The target was an acyl-CoA thioesterase from Eubacteriales, a member of an enzyme family that hydrolyses acyl-CoA thioesters. The site spanned a helical stretch, neighbouring strands and two loops, and the binder was an antibody Fv.

Target sequence: MGGYRTMNSKKAADSHTVMSEIVLLSSTNGSGRLFGGQIMSWMDIAGAICAKRHCGCEVVTVSVDHLSFIKPAMPNDVVVLTADLESVGNTSMKIRITAEIEPLGAGGTNERMLTSEAYFTYVAIGPDGRKHTVPRLEK

Starting design: VH: QVQLQQPGAELVKPGASVKLSCKASGYTFDLYLIHWVKQRPGHGLEWIGEILLYDGGTNYNEKIQKKATLTADKSSSTAFMQLSSLTSEDSAVYYCARSRYTPVLDVWGAGTTVTVSS VL: DILLTQSPAILSVSPGERVSFSCRASQSVIFLLHWYQQRTNGSPRLLIKYISSLESGIPSRFSGSGSGTDFTLSINSVESEDIANYYCQQGLSGSSTFGSGTKLEIK

In silico complex, binder last:
């Protein structure tokens, strides 16, 4: 079905993405905490997977906005990254990405603590290196 | 109003040390990183290091000879950089700048001009 | 260690022209690329963060684009107040780095 571009659509749930990472000593800087570049890289990976699930092609990150940072993660923390497709344009996908610290082994509660949140915009890139149209987003 | 206040100039002798200050106002000091950036006359910007005021944790530029020791005093909302064993190569403007978790330097001090005179 | 190469070293344009500044990274910095302006005798000022997000208070004639290793700062209609040095900066590695800078001159 080579697809009629404007009729190709997918639900946000079809691209929902969860990653879990453990903060290793190699992921910290001299301060002994997870450095900002690492957590942003993890968020970008989670968002890129979400975007690729939606569009089926390569993607590039073109902007990040509404970035908030609440607390740093420490060695041996578990960080859970969640990416959800918020909206689409013609070739773009706006994805909400959260990073949360998951408290494991601390007395039986698993309430996650938000550490970062942002909206990443990805653009689909076809094999010719040009922007590529993306499926529409269903309710 | 967010501000980072630095003294304008410091004159020091070769071989001596100097302690530069960066006083923060208008925001919650301990939740931000303070970065230090060196600029020699006619040169670009060189990142020296950062300190997280929340826990005093520091991170330094590994590509340059360590001349700097970063500290902070939460009670005065002031970050400090001590430069030691000064030579003429250390004559520069030294900026402090802040960031949140990532090193986006959104507020800068006016810089302190350090002159190492023989 | 991530090297940022800015080209050209000097841009000389007439008022009202569009100008573009190039920053190339030695390895991907994903989206952690920021731009600063420094006027003569002034402190650096953040213009653009995360490739393309314009900082509050920066004129809309400034824009940023790019991805991965190749980034561009643009001014769509240069004004005399834009005479300055422009620096890119990466925030991915644990030791942040700045590009060598590009000086903008107005004819």
């Amino acid at each position: 079905m080579g697809g009629y571009r404007t009729m190709n659509s997918k639900k946000a749930a079809d691209s929902h993405t969860v990653m879990s990472e453990i903060v290793l000593l190699s992921s910290t800087n001299g301060s002994g905490r997870l450095f900002g570049g690492q957590i942003m890289s993890w968020m970008d990976i989670a968002g890129a997977i979400c975007a690729k699930r939606h569009c089926g092609c390569e993607v590039v990150t073109v902007s990040v906005d509404h970035l908030s940072f609440i607390k740093p993660a420490m060695p041996n923390d578990v960080v859970v990254l969640t990416a959800d497709l918020e909206s689409v344009g013609n070739t773009s996908m706006k994805i909400r990405i959260t990073a949360e610290i998951e408290p494991l082994g601390a007395g039986g509660t698993n309430e996650r603590m938000l550490t970062s949140e942002a909206y990443f915009t990805y653009v689909a890139i076809g094999p010719d290196g040009r922007k590529h149209t993306v499926p529409r987003l269903e309710k | 109003q967010v501000q980072l206040q630095q003294p304008g100039a410091e004159l020091v002798k070769p071989g001596a040390s100097v302690k530069l200050s960066c006083k923060a106002s208008g925001y919650t000091f301990d939740l931000y990183l303070i970065h230090w950036v060196k600029q020699r006359p006619g040169h670009g910007l060189e990142w020296i290091g950062e300190i997280l005021l929340y826990d005093g944790g520091t991170n330094y530029n590994e590509k340059i000879q360590k001349k700097a020791t970063l500290t902070a005093d939460k009670s005065s909302s002031t970050a400090f950089m001590q430069l030691s064993s000064l030579t003429s190569e250390d004559s520069a403007v030294y900026y402090c700048a802040r960031s949140r978790y990532t090193p986006v330097l959104d507020v800068w001090g006016a810089g302190t001009t350090v002159t190492v005179s023989s | 260690d991530i090297l940022l190469t800015q080209s050209p070293a000097i841009l000389s344009v007439s008022p009202g022209e569009r100008v573009s500044f190039s920053c190339r990274a030695s390895q991907s910095v994903i989206f952690l690329l920021h731009w600063y302006q420094q006027r003569t005798n002034g402190s650096p000022r953040l213009l653009i963060k995360y490739i393309s997000s314009l900082e509050s208070g920066i004129p809309s004639r400034f824009s940023g684009s790019g991805s991965g290793t190749d980034f561009t700062l643009s001014i769509n209609s240069v004004e005399s107040e834009d005479i300055a040095n422009y620096y890119c900066q990466q925030g991915l590695s644990g030791s942040s780095t700045f590009g060598s800078g590009t000086k903008l001159e107005i004819k």

Target residues Gly36 to Asp44 formed the helical part of the site, while Thr61 to Val64, Phe69 and Phe120 lay in strands. The loops ran from Asn29 to Phe35 and from Ile70 to Pro72. Binder residues are marked VH or VL, and numbering is sequential along each chain. All structures and changes in binding described here were predicted, and none was measured. Each trial was compared with the working design, the best obtained up to that point.

## Trial 1

VH Leu33→Ile/Leu52→Phe altered two residues near target Arg33: the first grazed it from CDR-H1, and the second packed against it from CDR-H2. The variant was expected to be a weaker binder. It had no reliable pose, so new contacts could not be assigned. Branching nearer the backbone or a bulky ring may have fitted poorly beside the arginine.

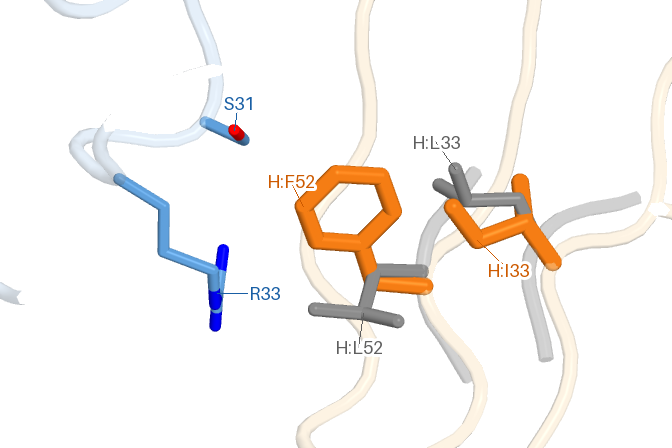
VH Leu52→Phe/Leu33→Ile near target Ser31 and Arg33, with old side chains in gray, new ones in orange and target residues in blue. Throughout, dashed lines are the polar contacts of just the one model drawn; the text goes by what most predictions agree on, which may be fewer bonds.

## Trial 2

The edits were VH Leu52→Ile/Tyr101→Phe. Leu52 rested on target Arg33, while Tyr101 in CDR-H3 hydrogen-bonded to the backbone of target Leu34 and packed against Leu34, Gly36, Ile39, Phe69 and Pro72. A much weaker binder was predicted, with no dependable placement. Both edits were chemically conservative, and their effects could not be separated.

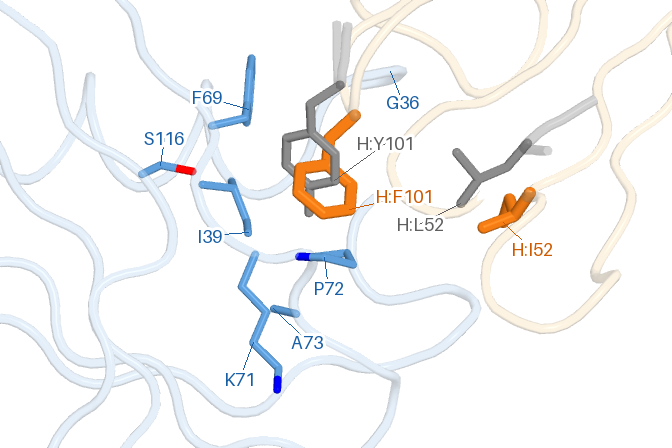
VH Tyr101→Phe/Leu52→Ile, with target residues including Gly36, Ile39, Phe69 and Pro72.

## Trial 3

VH Leu33→Met/VL Phe31→Trp paired a marginal contact on target Arg33 with an extensive one. VL Phe31, in CDR-L1, lay against target Met40, Asp44, Thr61, Val64 and Phe120. This design was expected to bind far more weakly, and its pose was uncertain. The larger indole may not have fitted where helix and strands met, although the methionine could also have contributed.

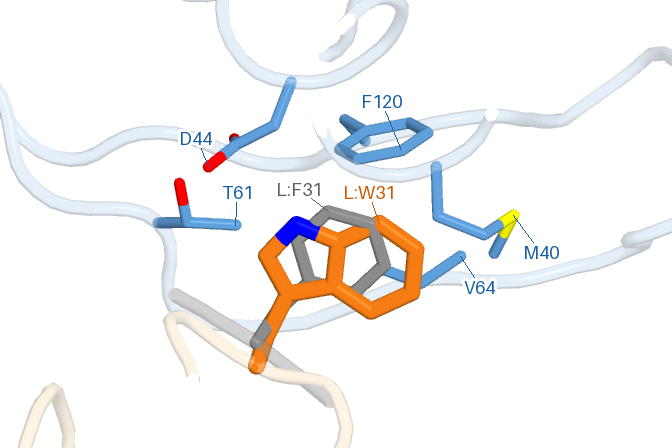
VL Phe31→Trp among target Met40, Asp44, Thr61, Val64 and Phe120.

## Trial 4

In VH Gly57→Tyr/VL Leu92→Thr, the CDR-H2 glycine had only brushed target Ser31 and Arg33, and the CDR-L3 leucine had packed on target Gly37. The prediction was for a much weaker binder, without a trustworthy pose. Replacing glycine adds bulk and restricts the backbone, which may have disturbed the neighbouring hydrogen bond between VH Thr58 and target Ser31.

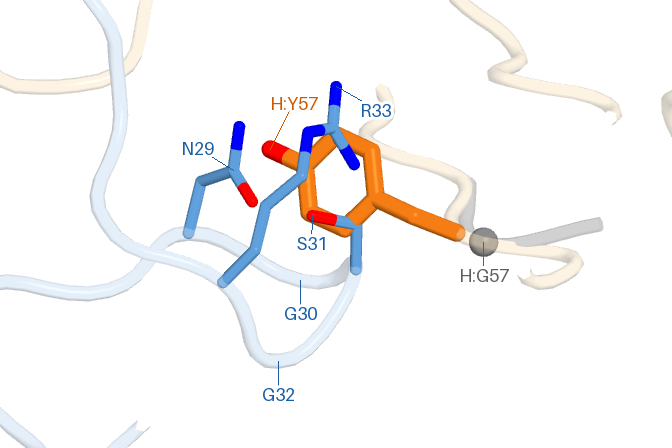
VH Gly57→Tyr, laid onto the earlier design's pose, beside target Asn29 to Arg33.

## Trial 5

VL Gly91→Gln/Gly94→Val replaced two CDR-L3 glycines that lightly touched target Gly37 and Phe35, respectively. The result was expected to be a weaker binder, and no convincing complex emerged. The loop may have needed the flexibility or small size of at least one glycine.

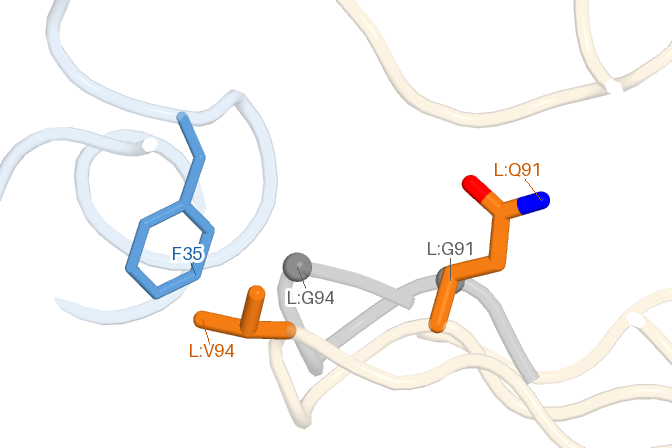
VL Gly94→Val/Gly91→Gln near target Phe35.

## Trial 6

The edits VH Leu52→Asp/VL Ser52→Gln changed the leucine on target Arg33 and a CDR-L2 serine that hydrogen-bonded to the backbone of target Val62. Predicted binding was far weaker, and the Fv could not be placed with confidence. Aspartate offered a charge complementary to arginine but gave up nonpolar surface, and glutamine may have been too long to reproduce the serine's bond.

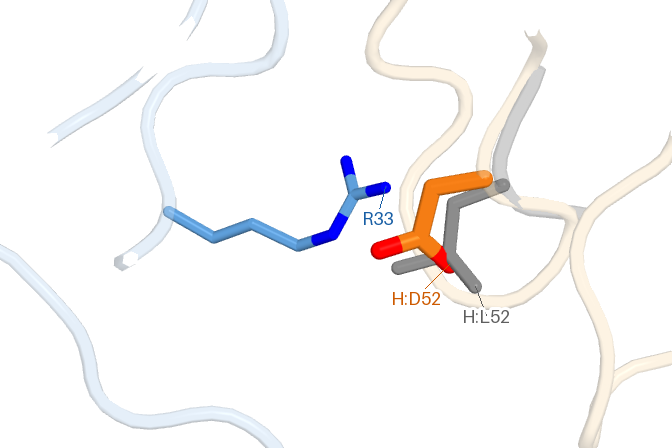
VH Leu52→Asp, superposed on the earlier design's pose, beside target Arg33.

## Trial 7

VL Ser53→Thr/Leu92→Gln altered a CDR-L2 hydrogen bond to the backbone of target Val64 and the packing on target Gly37. The variant was expected to be a much weaker binder. Threonine retained a hydroxyl and glutamine was close to leucine in size, and without a credible pose the loss remained unexplained.

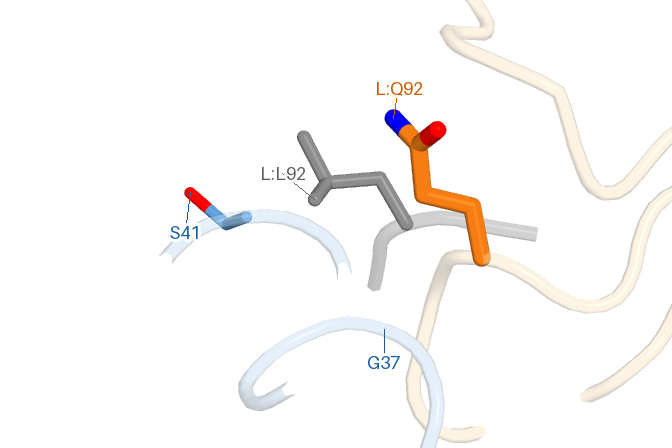
VL Leu92→Gln near target Gly37 and Ser41.

## Trial 8

VH Gly57→Ile/VL Leu92→Arg changed the glycine skirting target Ser31 and Arg33 and the leucine on target Gly37. A weaker binder was expected, again with an unresolved pose. Both edits added bulk, so crowding at either position was plausible.

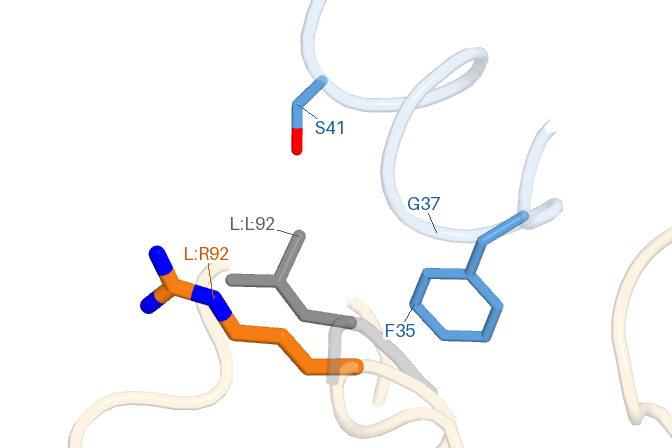
VL Leu92→Arg with target Phe35, Gly37 and Ser41.

## Trial 9

The single edit VL Phe31→Asn replaced the ring lying against target Met40, Asp44, Thr61, Val64 and Phe120. It was expected to make a far weaker binder, and no reliable pose was found. Here the loss belonged to one position. A short polar amide probably could not cover this largely nonpolar patch as the phenyl ring had.

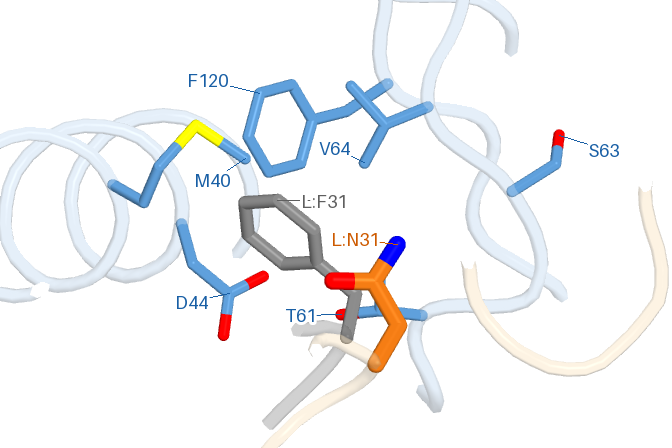
VL Phe31→Asn with target Met40, Asp44, Thr61, Ser63, Val64 and Phe120.

## Trial 10

VH Tyr101→Gln replaced the tyrosine that bonded to the backbone of target Leu34 and packed against Leu34, Gly36, Ile39, Phe69 and Pro72. The variant was expected to be a stronger binder and became the working design.

Gln101 kept only the packing on target Phe69, which VH Thr102 now touched as well. The shorter contact list did not explain the gain, though a slimmer, flexible side chain may have let CDR-H3 settle more comfortably. The tyrosine's hydrogen bond was evidently dispensable, so its loss alone was an unlikely explanation for trial 2.

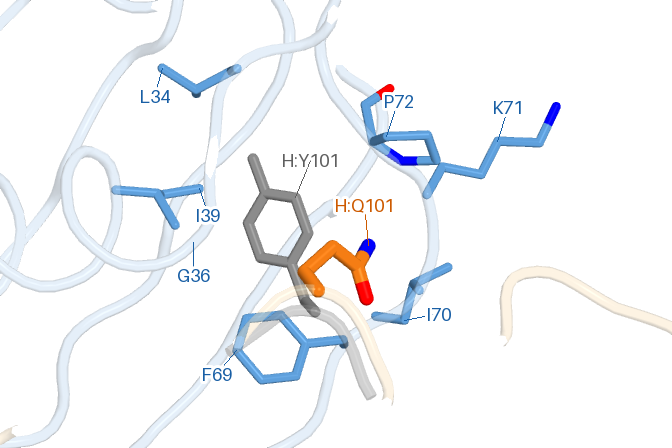
VH Tyr101→Gln, with target residues including Leu34, Gly36, Ile39, Phe69 and Pro72.

## Trial 11

VH Gln101→Val/VL Phe31→Met exchanged the glutamine on target Phe69 and the phenylalanine between the target's helix and strands. Binding was predicted to be much weaker, with no settled pose. Methionine was hydrophobic but lacked a flat ring. Together with the tryptophan and asparagine variants, this suggested that shape mattered at VL position 31, although the valine may have shared responsibility.

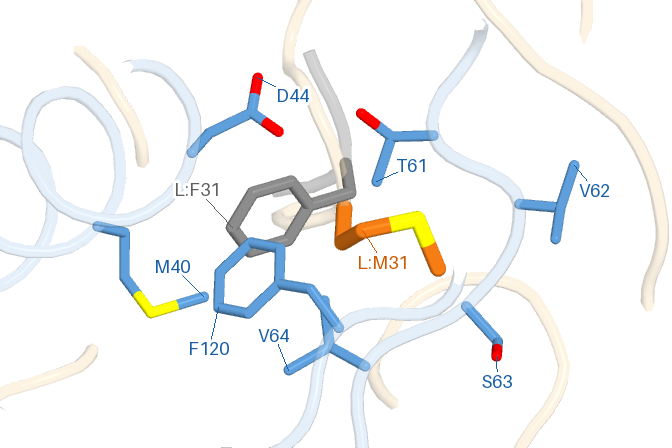
VL Phe31→Met with target Met40, Asp44, Thr61 to Val64 and Phe120.

## Trial 12

VH Leu52→Val shortened the side chain that packed on target Arg33. This edit alone was expected to give a weaker binder, and the pose was uncertain. Leucine's length and branching probably suited the aliphatic part of the arginine, an interpretation consistent with the earlier phenylalanine, isoleucine and aspartate variants.

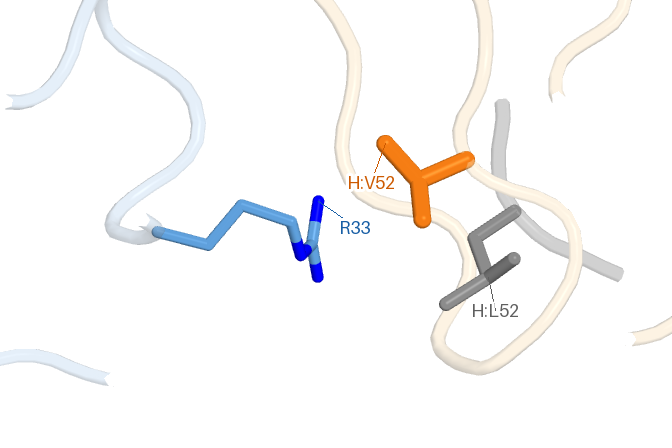
VH Leu52→Val beside target Arg33.

## Trial 13

The edits were VH Leu31→Tyr/Arg100→Asp. In the working design, Leu31 of CDR-H1 packed on target Lys71 and Pro72, while Arg100 of CDR-H3 packed on target Phe69 and hydrogen-bonded to its backbone. A stronger binder was expected, and both edits were carried forward.

Tyr31 lay against target Ile70. Asp100 still touched Phe69 but made no hydrogen bond to it, and VH Thr102 lost its packing on target Gly36. The aromatic ring may have covered the isoleucine well, or the charge reversal may have suited the vicinity of target Lys71. No salt bridge was seen, and neither edit was tested alone.

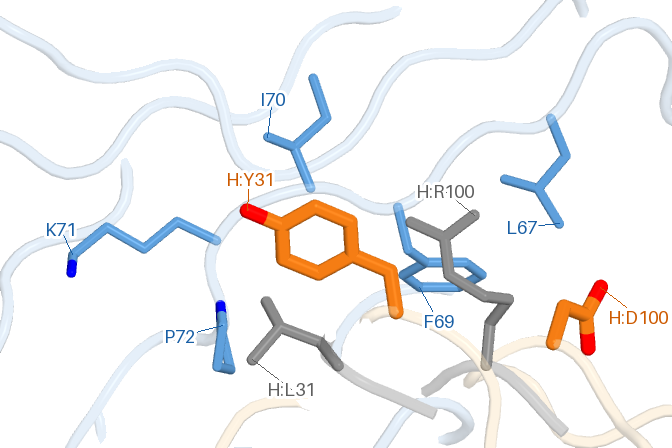
VH Leu31→Tyr/Arg100→Asp with target Leu67 and Phe69 to Pro72.

## Trial 14

VH Leu52→Gln/Gln101→Gly changed the leucine on target Arg33 and the glutamine on target Phe69, which by then also formed a backbone-to-backbone hydrogen bond with target Gly36. The pair was expected to yield a much weaker binder.

Gln52 still packed on Arg33, but Gly101 made only faint contact with Gly36, and VH Asn59 lost its hydrogen bond to the backbone of target Gly30. Removing the side chain may have loosened CDR-H3, while the polar replacement for leucine may have unsettled CDR-H2.

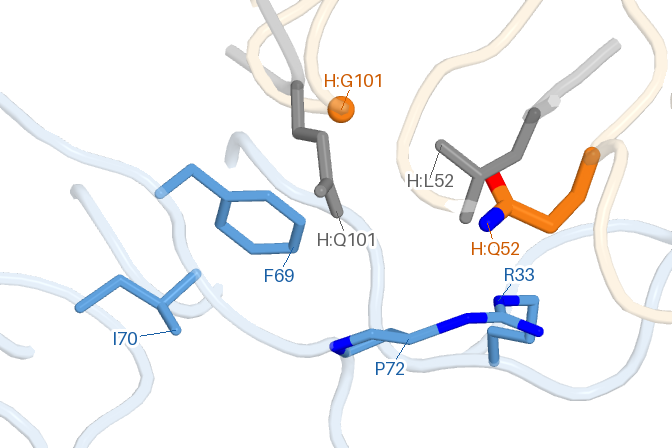
VH Gln101→Gly/Leu52→Gln with target Arg33, Phe69, Ile70 and Pro72.

## Trial 15

VH Thr102→Leu replaced a CDR-H3 residue whose backbone hydrogen-bonded to that of target Gly37. The variant was expected to bind more weakly.

Leu102 packed against target Gly36, Leu67 and Phe69, but the hydrogen bond was gone. In CDR-H2, VH Thr58 lost its backbone bond to target Ser31 and VH Asn59 its packing on target Asn29. The larger side chain may have shifted the Fv, gaining local contacts at the expense of more distant ones.

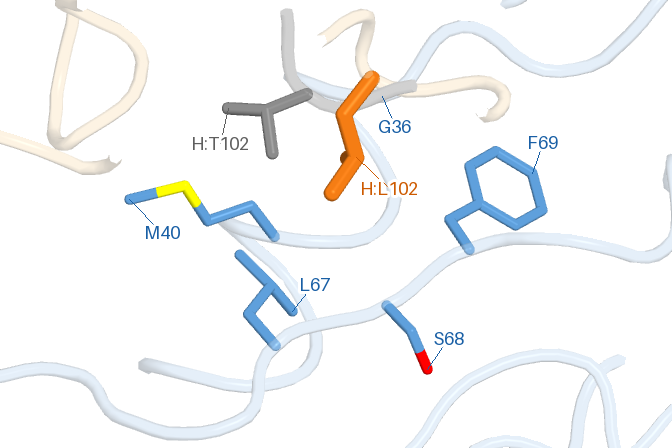
VH Thr102→Leu with target Gly36, Met40 and Leu67 to Phe69.

## Trial 16

In VL Ile51→Arg/Leu92→Ala, the CDR-L2 isoleucine had made no persistent target contact, and the leucine had packed on target Gly37. The variant was expected to be a stronger binder, and both edits were retained.

Arg51 hydrogen-bonded to the backbone of target Thr61, while Ala92 only grazed target Phe35, Gly37 and Gln38. VH Tyr54 also gained a hydrogen bond to target Lys71. Arginine's reach probably put an idle position to use. Alanine may have fitted beside the helix more easily than the larger, polar threonine, glutamine and arginine, but position 92 was never edited alone.

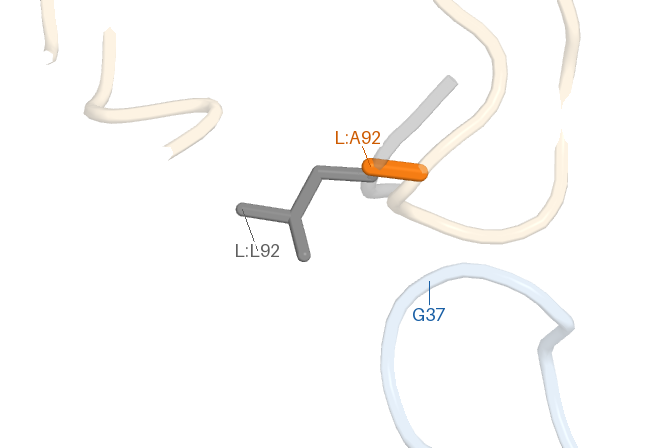
VL Leu92→Ala near target Gly37.

## Final design and preferences of the site

The best design came from trial 16 and carried VH Leu31→Tyr/Arg100→Asp/Tyr101→Gln and VL Ile51→Arg/Leu92→Ala. It was expected to be a far stronger binder than the starting design, although its modelled interface was only moderately confident.

Final design: VH: QVQLQQPGAELVKPGASVKLSCKASGYTFDYYLIHWVKQRPGHGLEWIGEILLYDGGTNYNEKIQKKATLTADKSSSTAFMQLSSLTSEDSAVYYCARSDQTPVLDVWGAGTTVTVSS VL: DILLTQSPAILSVSPGERVSFSCRASQSVIFLLHWYQQRTNGSPRLLIKYRSSLESGIPSRFSGSGSGTDFTLSINSVESEDIANYYCQQGASGSSTFGSGTKLEIK

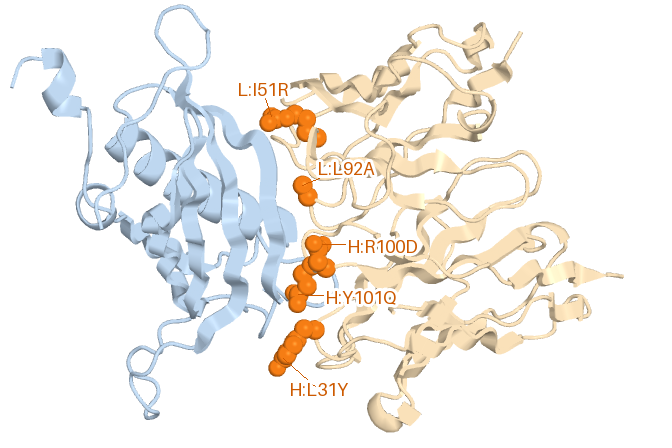
The final complex, with the target in pale blue, the binder in pale orange and side chains that differ from the start as orange spheres.

The predictions favored two hydrophobic anchors of specific shape: phenylalanine at VL 31, against target Asp44, Thr61, Val64 and Phe120, and leucine at VH 52, against target Arg33. Around target Phe69 and Ile70, they favored glutamine at VH 101, threonine at VH 102, and the pairing of VH Tyr31 with Asp100.

Hydrogen bonds to the target's backbone held both flanks of the modelled interface. VH Thr58 and Asn59 engaged target Ser31 and Gly30, while a long donor, VL Arg51, and a short one, VL Ser52, engaged target Thr61 and Val62. Along the helix, VL Ile30 and Leu32 supplied nonpolar packing, and the small VL Ala92 was favored in combination with Arg51.

The predictions argued against replacing either anchor or enlarging VH Thr102 to leucine. On the less certain evidence of paired edits, they also disfavored removing the side chain at VH 101, altering VL Ser52 or Ser53, and adding bulk at VH Gly57 or the CDR-L3 glycines. Overall, side chains that fitted without disturbing the backbone hydrogen bonds appeared to serve better than those that simply touched more of the target.